# Reading a nanobody interface with a bacterial plasmid stabilization protein

The target, a bacterial plasmid stabilization protein: MTYQLQFTDIALANLKKYPVKDQSLILGKTEQLADQPLQKSNVKRLVDFDVSYRLRAGNYRIFFERDDTLKIIDIIDILPRDRAYQRNR

The starting nanobody (VHH): QVQLVESGGGLVQAGGSLRLSCAASGSIADAILMGWYRQAPGKQRELVAAINSDDDLLYADSVKGRFTLSRDNAKNTVYLQMNSLKPEDTAVYYCNVLMRYRYWGQGTQVTVSS

The site spans a target strand (Q4 to F7), the loop residue T8, and helical surface from D9 to E31. It mixes hydrophobic side chains, such as F7, L15, V20 and L27, with polar and charged ones. Numbering runs sequentially along each chain, with no antibody scheme. Every structure and outcome here comes from a model's prediction, and none from experiment.

## 1. Position 99

Problem. The binder takes M to L at position 99, in CDR3. What follows?

Solution. Predicted binding is about the same. Both side chains only graze target L12, so this hydrophobic exchange alters little. The starting design remains the running best.

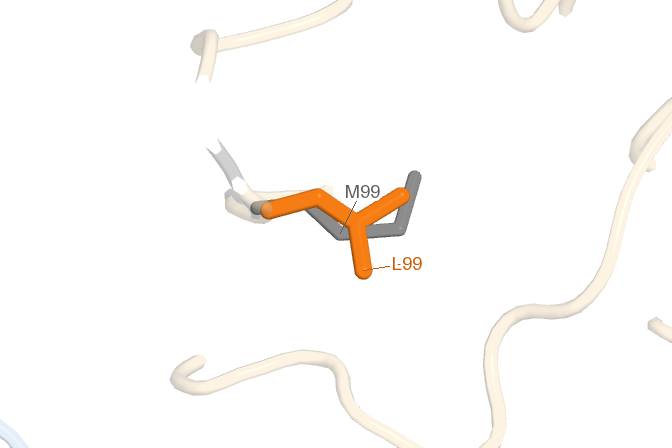
M to L at position 99, with no target residue near enough to draw; close-ups show old side chains gray, new ones orange and target residues blue. Here and below, any dashes link polar atoms that lie close in one sampled model; the text follows the consensus of the predictions, so the two can differ.

## 2. Positions 33, 53 and 101

Problem. What comes of L to S at position 33 (CDR1), S to N at position 53 (CDR2) and Y to R at position 101 (CDR3)?

Solution. The variant is far less likely to bind, by the model, which cannot place it reliably. In the running best, L33 rests against target Q23 and L27, S53 brushes K16, and Y101 lies on Q6. Serine gives up hydrophobic bulk, but this variant cannot single out a cause.

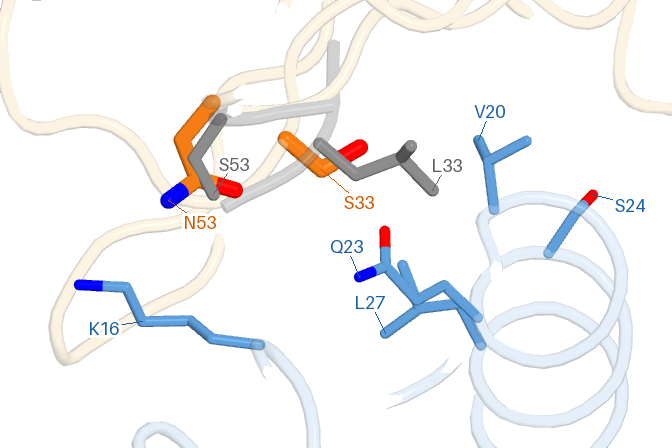
L to S at position 33 and S to N at position 53, with target K16, V20, Q23, S24 and L27.

## 3. Positions 32, 57 and 100

Problem. How does the binder fare with I to F at position 32 (CDR1), L to Y at position 57 (CDR2) and R to F at position 100 (CDR3)?

Solution. It is predicted to bind far more weakly, with no dependable pose. I32 originally sits against target L15 and K16, while L57 skims V20. R100 hydrogen-bonds to the F7 backbone and forms a salt bridge with D9. Phenylalanine cannot supply that charge, and the new rings may also crowd the interface.

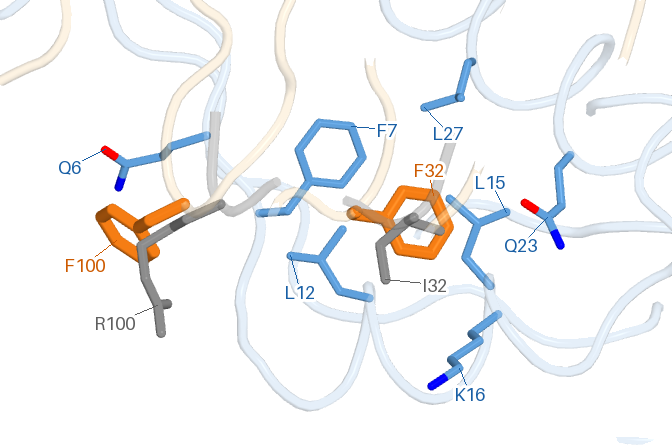
I to F at position 32 and R to F at position 100, with target F7, L12, L15 and K16.

## 4. Position 101

Problem. What does Y to T at position 101 do alone?

Solution. The prediction hardly moves, and the running best stands. Packing on target Q6 gives way to a hydrogen bond with the L5 backbone, while binder R100 loses a hydrogen bond to the F7 backbone. An aromatic ring seems dispensable beside this strand.

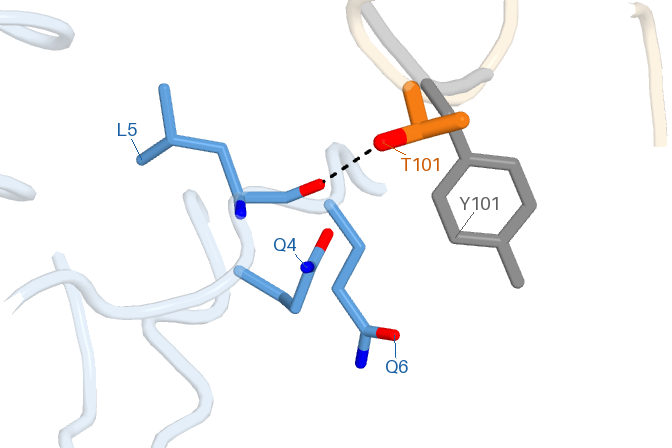
Y to T at position 101, with target Q4, L5 and Q6.

## 5. Position 54

Problem. Does D to G at position 54, in CDR2, matter?

Solution. The variant is about as likely to bind, by the model, and is not kept. Neither residue has a lasting contact with the target, which probably explains why the charge can go.

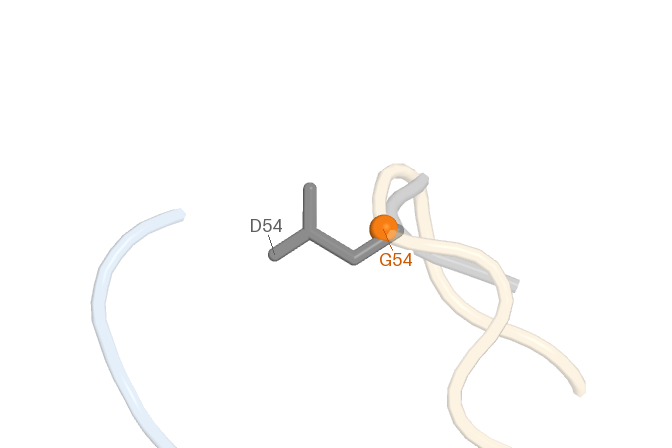
D to G at position 54, with no target residue near enough to draw.

## 6. Positions 32, 33 and 101

Problem. Consider I to L at position 32, L to R at position 33 and Y to F at position 101. What happens?

Solution. Predicted binding is far weaker, and no trustworthy pose emerges. The original residues meet target L15 and K16, Q23 and L27, and Q6, respectively. The substitutions at 32 and 101 are conservative, so a long, charged arginine near L27 is the natural suspect, though it is not isolated.

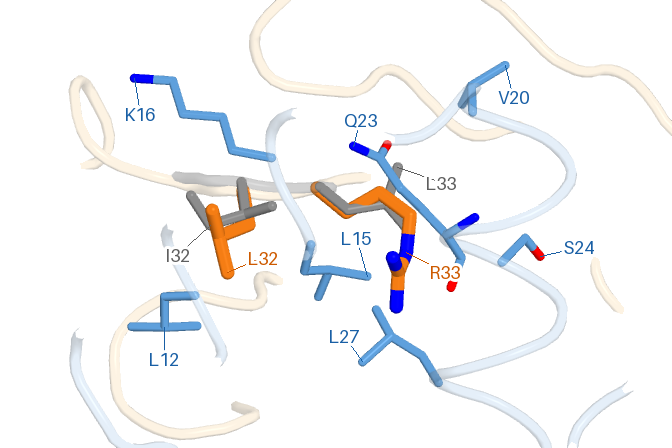
L to R at position 33 and I to L at position 32, laid onto the earlier design's pose, with target L15, K16, Q23 and L27.

## 7. Position 32

Problem. What about I to L at position 32 by itself?

Solution. Binding is predicted to stay roughly level, so I32 remains. Leucine keeps target L15 and K16 and also reaches L12 and Q23, while binder R102 loses its hydrogen bond to the L27 backbone. This substitution alone therefore does not account for variant 6.

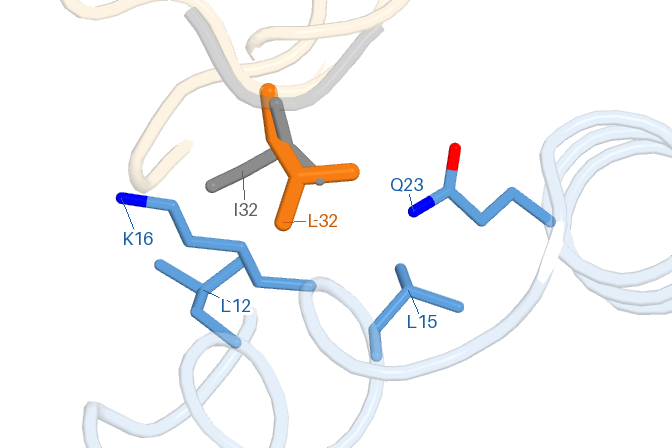
I to L at position 32, with target L12, L15, K16 and Q23.

## 8. Position 58

Problem. How does L to T at position 58, in CDR2, compare?

Solution. The model finds it about as likely to bind, and the running best is unchanged. Threonine still meets target V20, presumably through its methyl group, so a smaller side chain can serve here. Binder R102 again loses its hydrogen bond to the L27 backbone, with no evident cost.

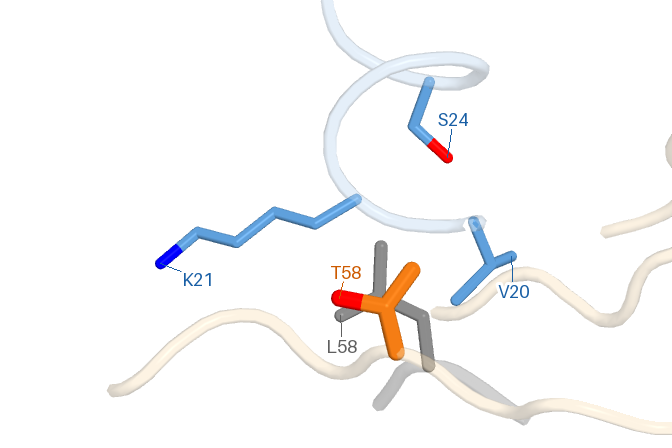
L to T at position 58, with target V20, K21 and S24.

## 9. Positions 52, 56 and 102

Problem. What results from N to Y at position 52 and D to T at position 56, both in CDR2, plus R to K at position 102 in CDR3?

Solution. A far weaker interaction is predicted, and the pose becomes uncertain. In the running best, N52 and D56 lie against target V20, and N52 hydrogen-bonds to Q23. R102 contacts L27 and forms a salt bridge with E31. Lysine keeps that charge, whereas tyrosine may be too large to replace the amide, but the blame cannot be apportioned.

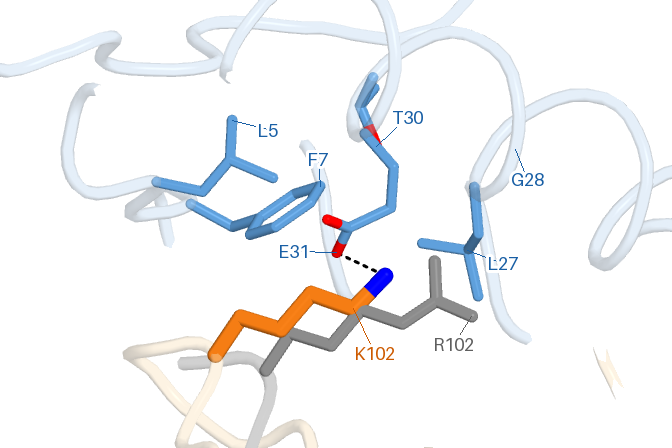
R to K at position 102, with target L5, F7, L27 and E31.

## 10. Positions 53, 101 and 102

Problem. What follows from S to D at position 53, Y to R at position 101 and R to N at position 102?

Solution. This variant is predicted to bind far more tightly and becomes the running best, with all three substitutions carried forward. R101 lies against target Q4, where tyrosine met Q6. N102 keeps contact with L27 and replaces the E31 salt bridge with a hydrogen bond, and framework W104 now hydrogen-bonds to E31 too. D53 only grazes K16, though their charges are complementary.

There are losses as well: L33 leaves target L27, and R100 gives up a hydrogen bond to the F7 backbone. The rearrangement around E31 may help, but the credit belongs to the combination.

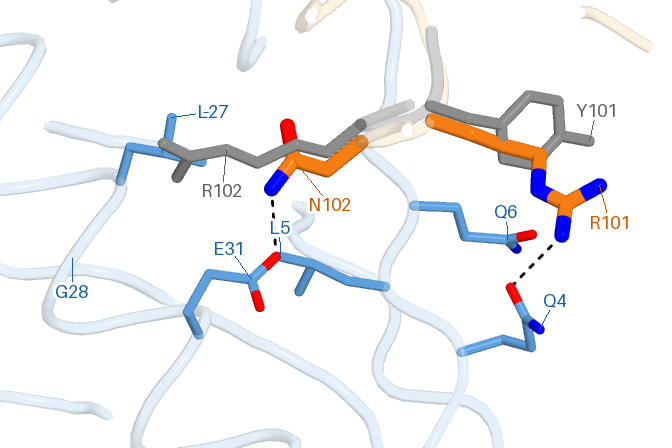
R to N at position 102 and Y to R at position 101, with target Q4, Q6, L27 and E31.

## 11. Positions 33, 53 and 58

Problem. How do L to Y at position 33, D to E at position 53 and L to Y at position 58 fare together?

Solution. By the model, binding is far less likely. Y33 extends beyond target Q23 to V20, S24 and L27, hydrogen-bonding to S24, and E53 settles against K16. Y58 keeps K21 but loses V20. Elsewhere, binder I32 trades L15 for L12, L47 reaches S24, and N102 leaves L27. The larger side chains may displace better-fitting contacts, so added contact need not mean a better design.

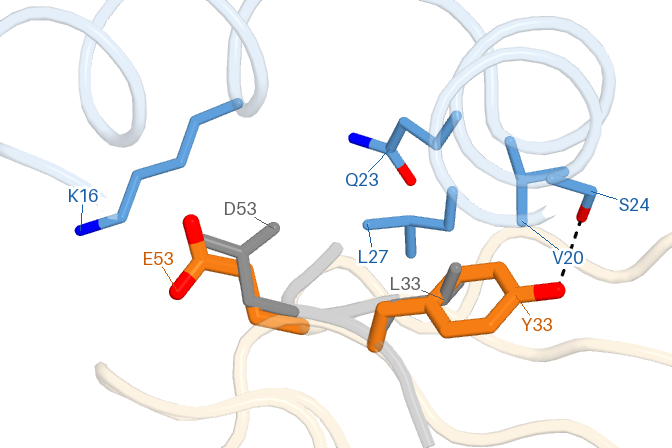
L to Y at position 33 and D to E at position 53, with target K16, V20, Q23, S24 and L27.

## 12. Positions 52, 101 and 102

Problem. What is the effect of N to L at position 52, R to Y at position 101 and N to F at position 102?

Solution. The variant is predicted to bind far more weakly, without a reliable pose. Leucine and phenylalanine cannot make the side-chain hydrogen bonds that the asparagines offer target Q23 and E31, and the arginine beside Q4 is gone too. The lost polar partners are a plausible cause, though none is tested alone.

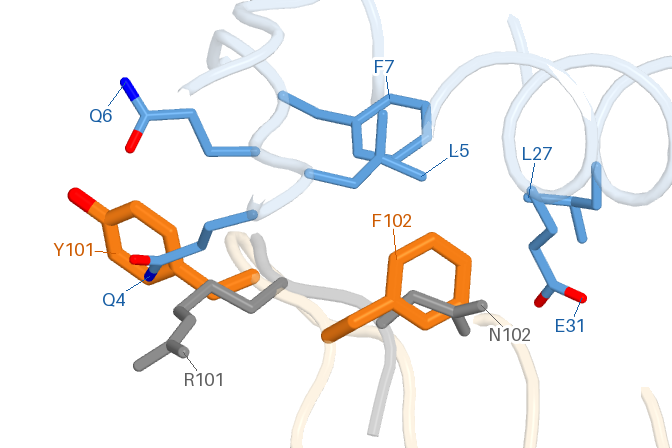
N to F at position 102 and R to Y at position 101, with target Q4, Q6, L27 and E31.

## 13. Position 32

Problem. What does I to V at position 32 bring?

Solution. Tighter binding is predicted, and V32 joins the running best. Valine holds target L15 and K16 and adds L12, while binder D53 now rests against K16. Leucine also reached L12 without benefit, on the earlier background, so that contact is probably not the whole explanation. The smaller side chain may let the loops sit closer.

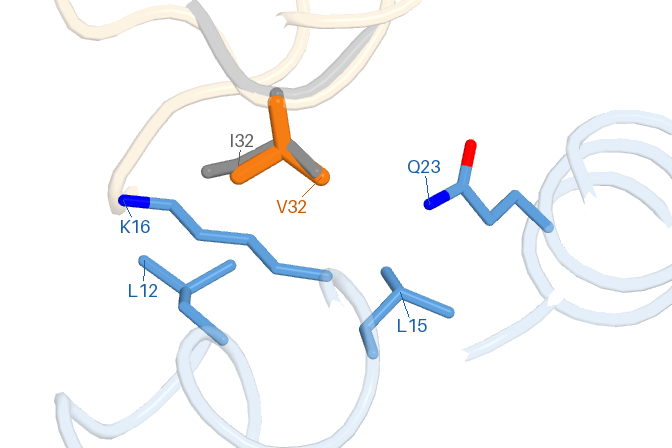
I to V at position 32, with target L12, L15, K16 and Q23.

## 14. Position 98

Problem. How does L to I at position 98, in CDR3, turn out?

Solution. The variant is less likely to bind, by the model. Both isomers touch target F7 and L27, but their neighbors shift: binder L33 moves from Q23 to L27, and N102 leaves L27 to pack against L5 and hydrogen-bond with its backbone. The contacts give no clear cause, though isoleucine's branch near the backbone may fit less well.

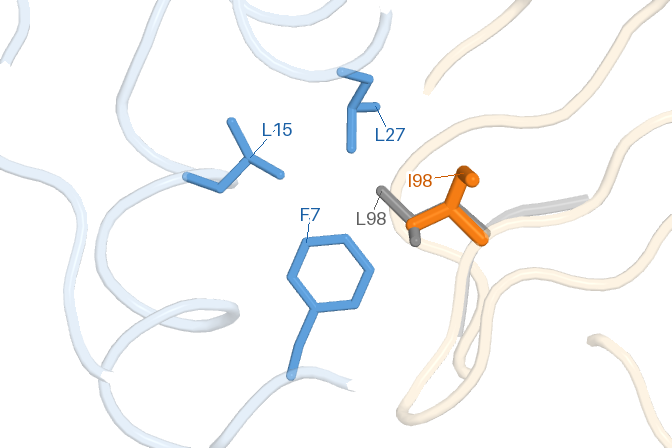
L to I at position 98, with target F7, L15 and L27.

## 15. Position 100

Problem. What happens with R to G at position 100?

Solution. Predicted binding weakens. Glycine keeps the backbone hydrogen bond with target F7 but loses the D9 salt bridge, a likely source of the cost. Binder D53 also slips from K16, L98 trades L27 for L12, and L33 regains L27.

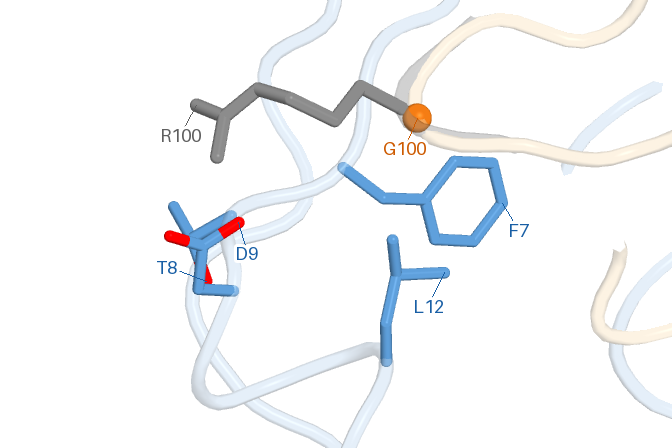
R to G at position 100, with target F7, T8, D9 and L12.

## 16. Position 33

Problem. What does L to S at position 33 do on its own?

Solution. The model rates binding far less likely and finds no convincing pose. Leucine lies against target Q23 in the running best, and small, polar serine probably leaves that space unfilled. This substitution could by itself explain variant 2, although the background differs.

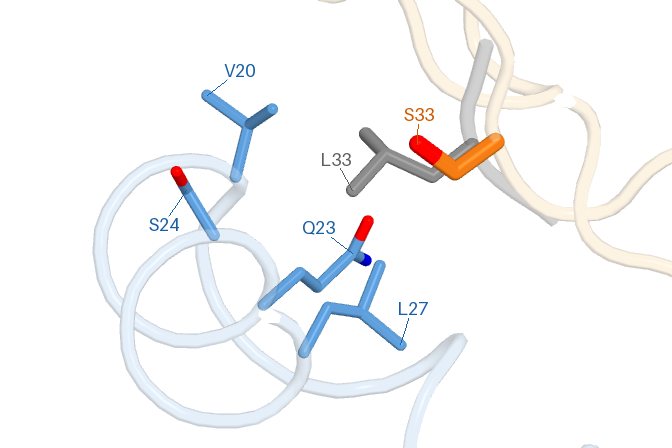
L to S at position 33, with target V20, Q23, S24 and L27.

## 17. Position 100

Problem. How does the binder respond to R to D at position 100?

Solution. It is predicted to bind more weakly. The backbone bond to target F7 survives, but aspartate cannot form a salt bridge with D9 and may repel it. New contacts, binder L98 with L12 and R101 with Q6, do not compensate. As with glycine, the missing positive charge is the simplest explanation.

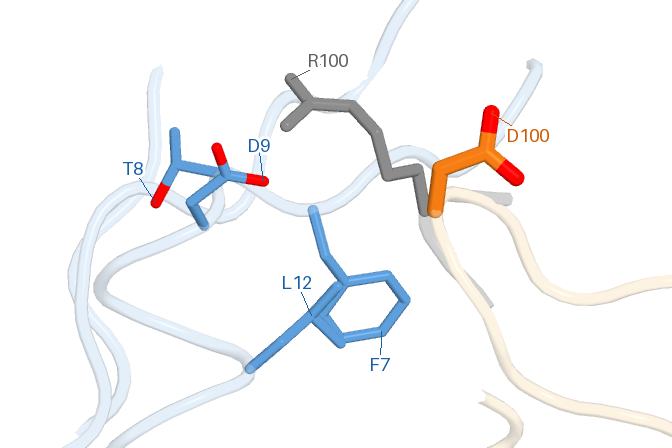
R to D at position 100, with target F7, T8, D9 and L12.

## 18. Positions 33, 58 and 101

Problem. What comes of L to W at position 33, L to M at position 58 and R to Y at position 101?

Solution. Far weaker binding is predicted, and the binder has no settled pose. In the running best, L33 meets target Q23, L58 meets V20, and R101 packs against and hydrogen-bonds to Q4. Tryptophan may overfill its space, but the other substitutions could contribute.

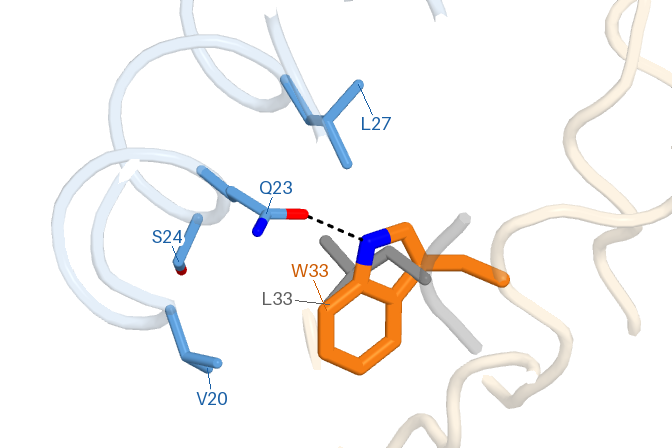
L to W at position 33, with target V20, Q23, S24 and L27.

## What this target wants from a binder

The overall best is variant 13: QVQLVESGGGLVQAGGSLRLSCAASGSIADAVLMGWYRQAPGKQRELVAAINDDDDLLYADSVKGRFTLSRDNAKNTVYLQMNSLKPEDTAVYYCNVLMRRNYWGQGTQVTVSS

It carries V32, D53, R101 and N102, and is predicted to bind far more tightly than the start, with a confidently modelled interface.

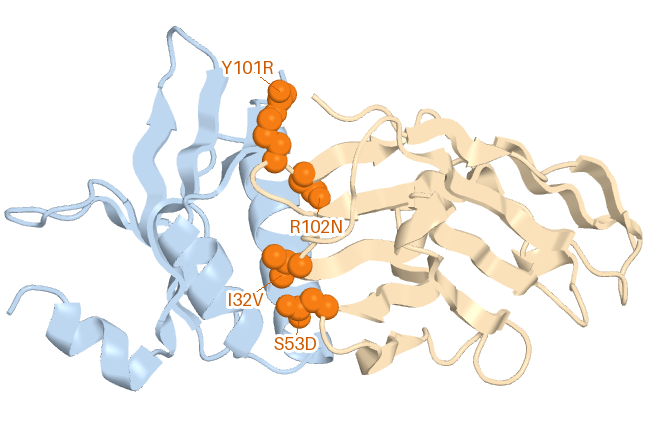
The whole final complex, with the target pale blue, the binder pale orange and side chains that differ from the start as orange spheres.

Against the target's helical surface, the predictions favor modest aliphatic side chains: V32 on L12, L15 and K16, L33 on Q23, and L98 between F7 and L27. Binder N52, D56 and L58 gather around target V20, with N52 hydrogen-bonding to Q23, and D53 lies against K16.

Along the strand, they favor R100, whose backbone pairs with target F7 while its charge meets D9. Binder R101 hydrogen-bonds to Q4. Target E31 takes hydrogen bonds from N102 and W104 and a salt bridge from framework R45. D53, R101 and N102 are supported only as a set.

The predictions argue against serine at binder position 33, isoleucine at 98, and glycine or aspartate at 100. Larger residues at 33 and replacements for N52 also fare badly, though only in combinations. Positions 54, 58 and 99 tolerate the single substitutions tried, without predicted gain.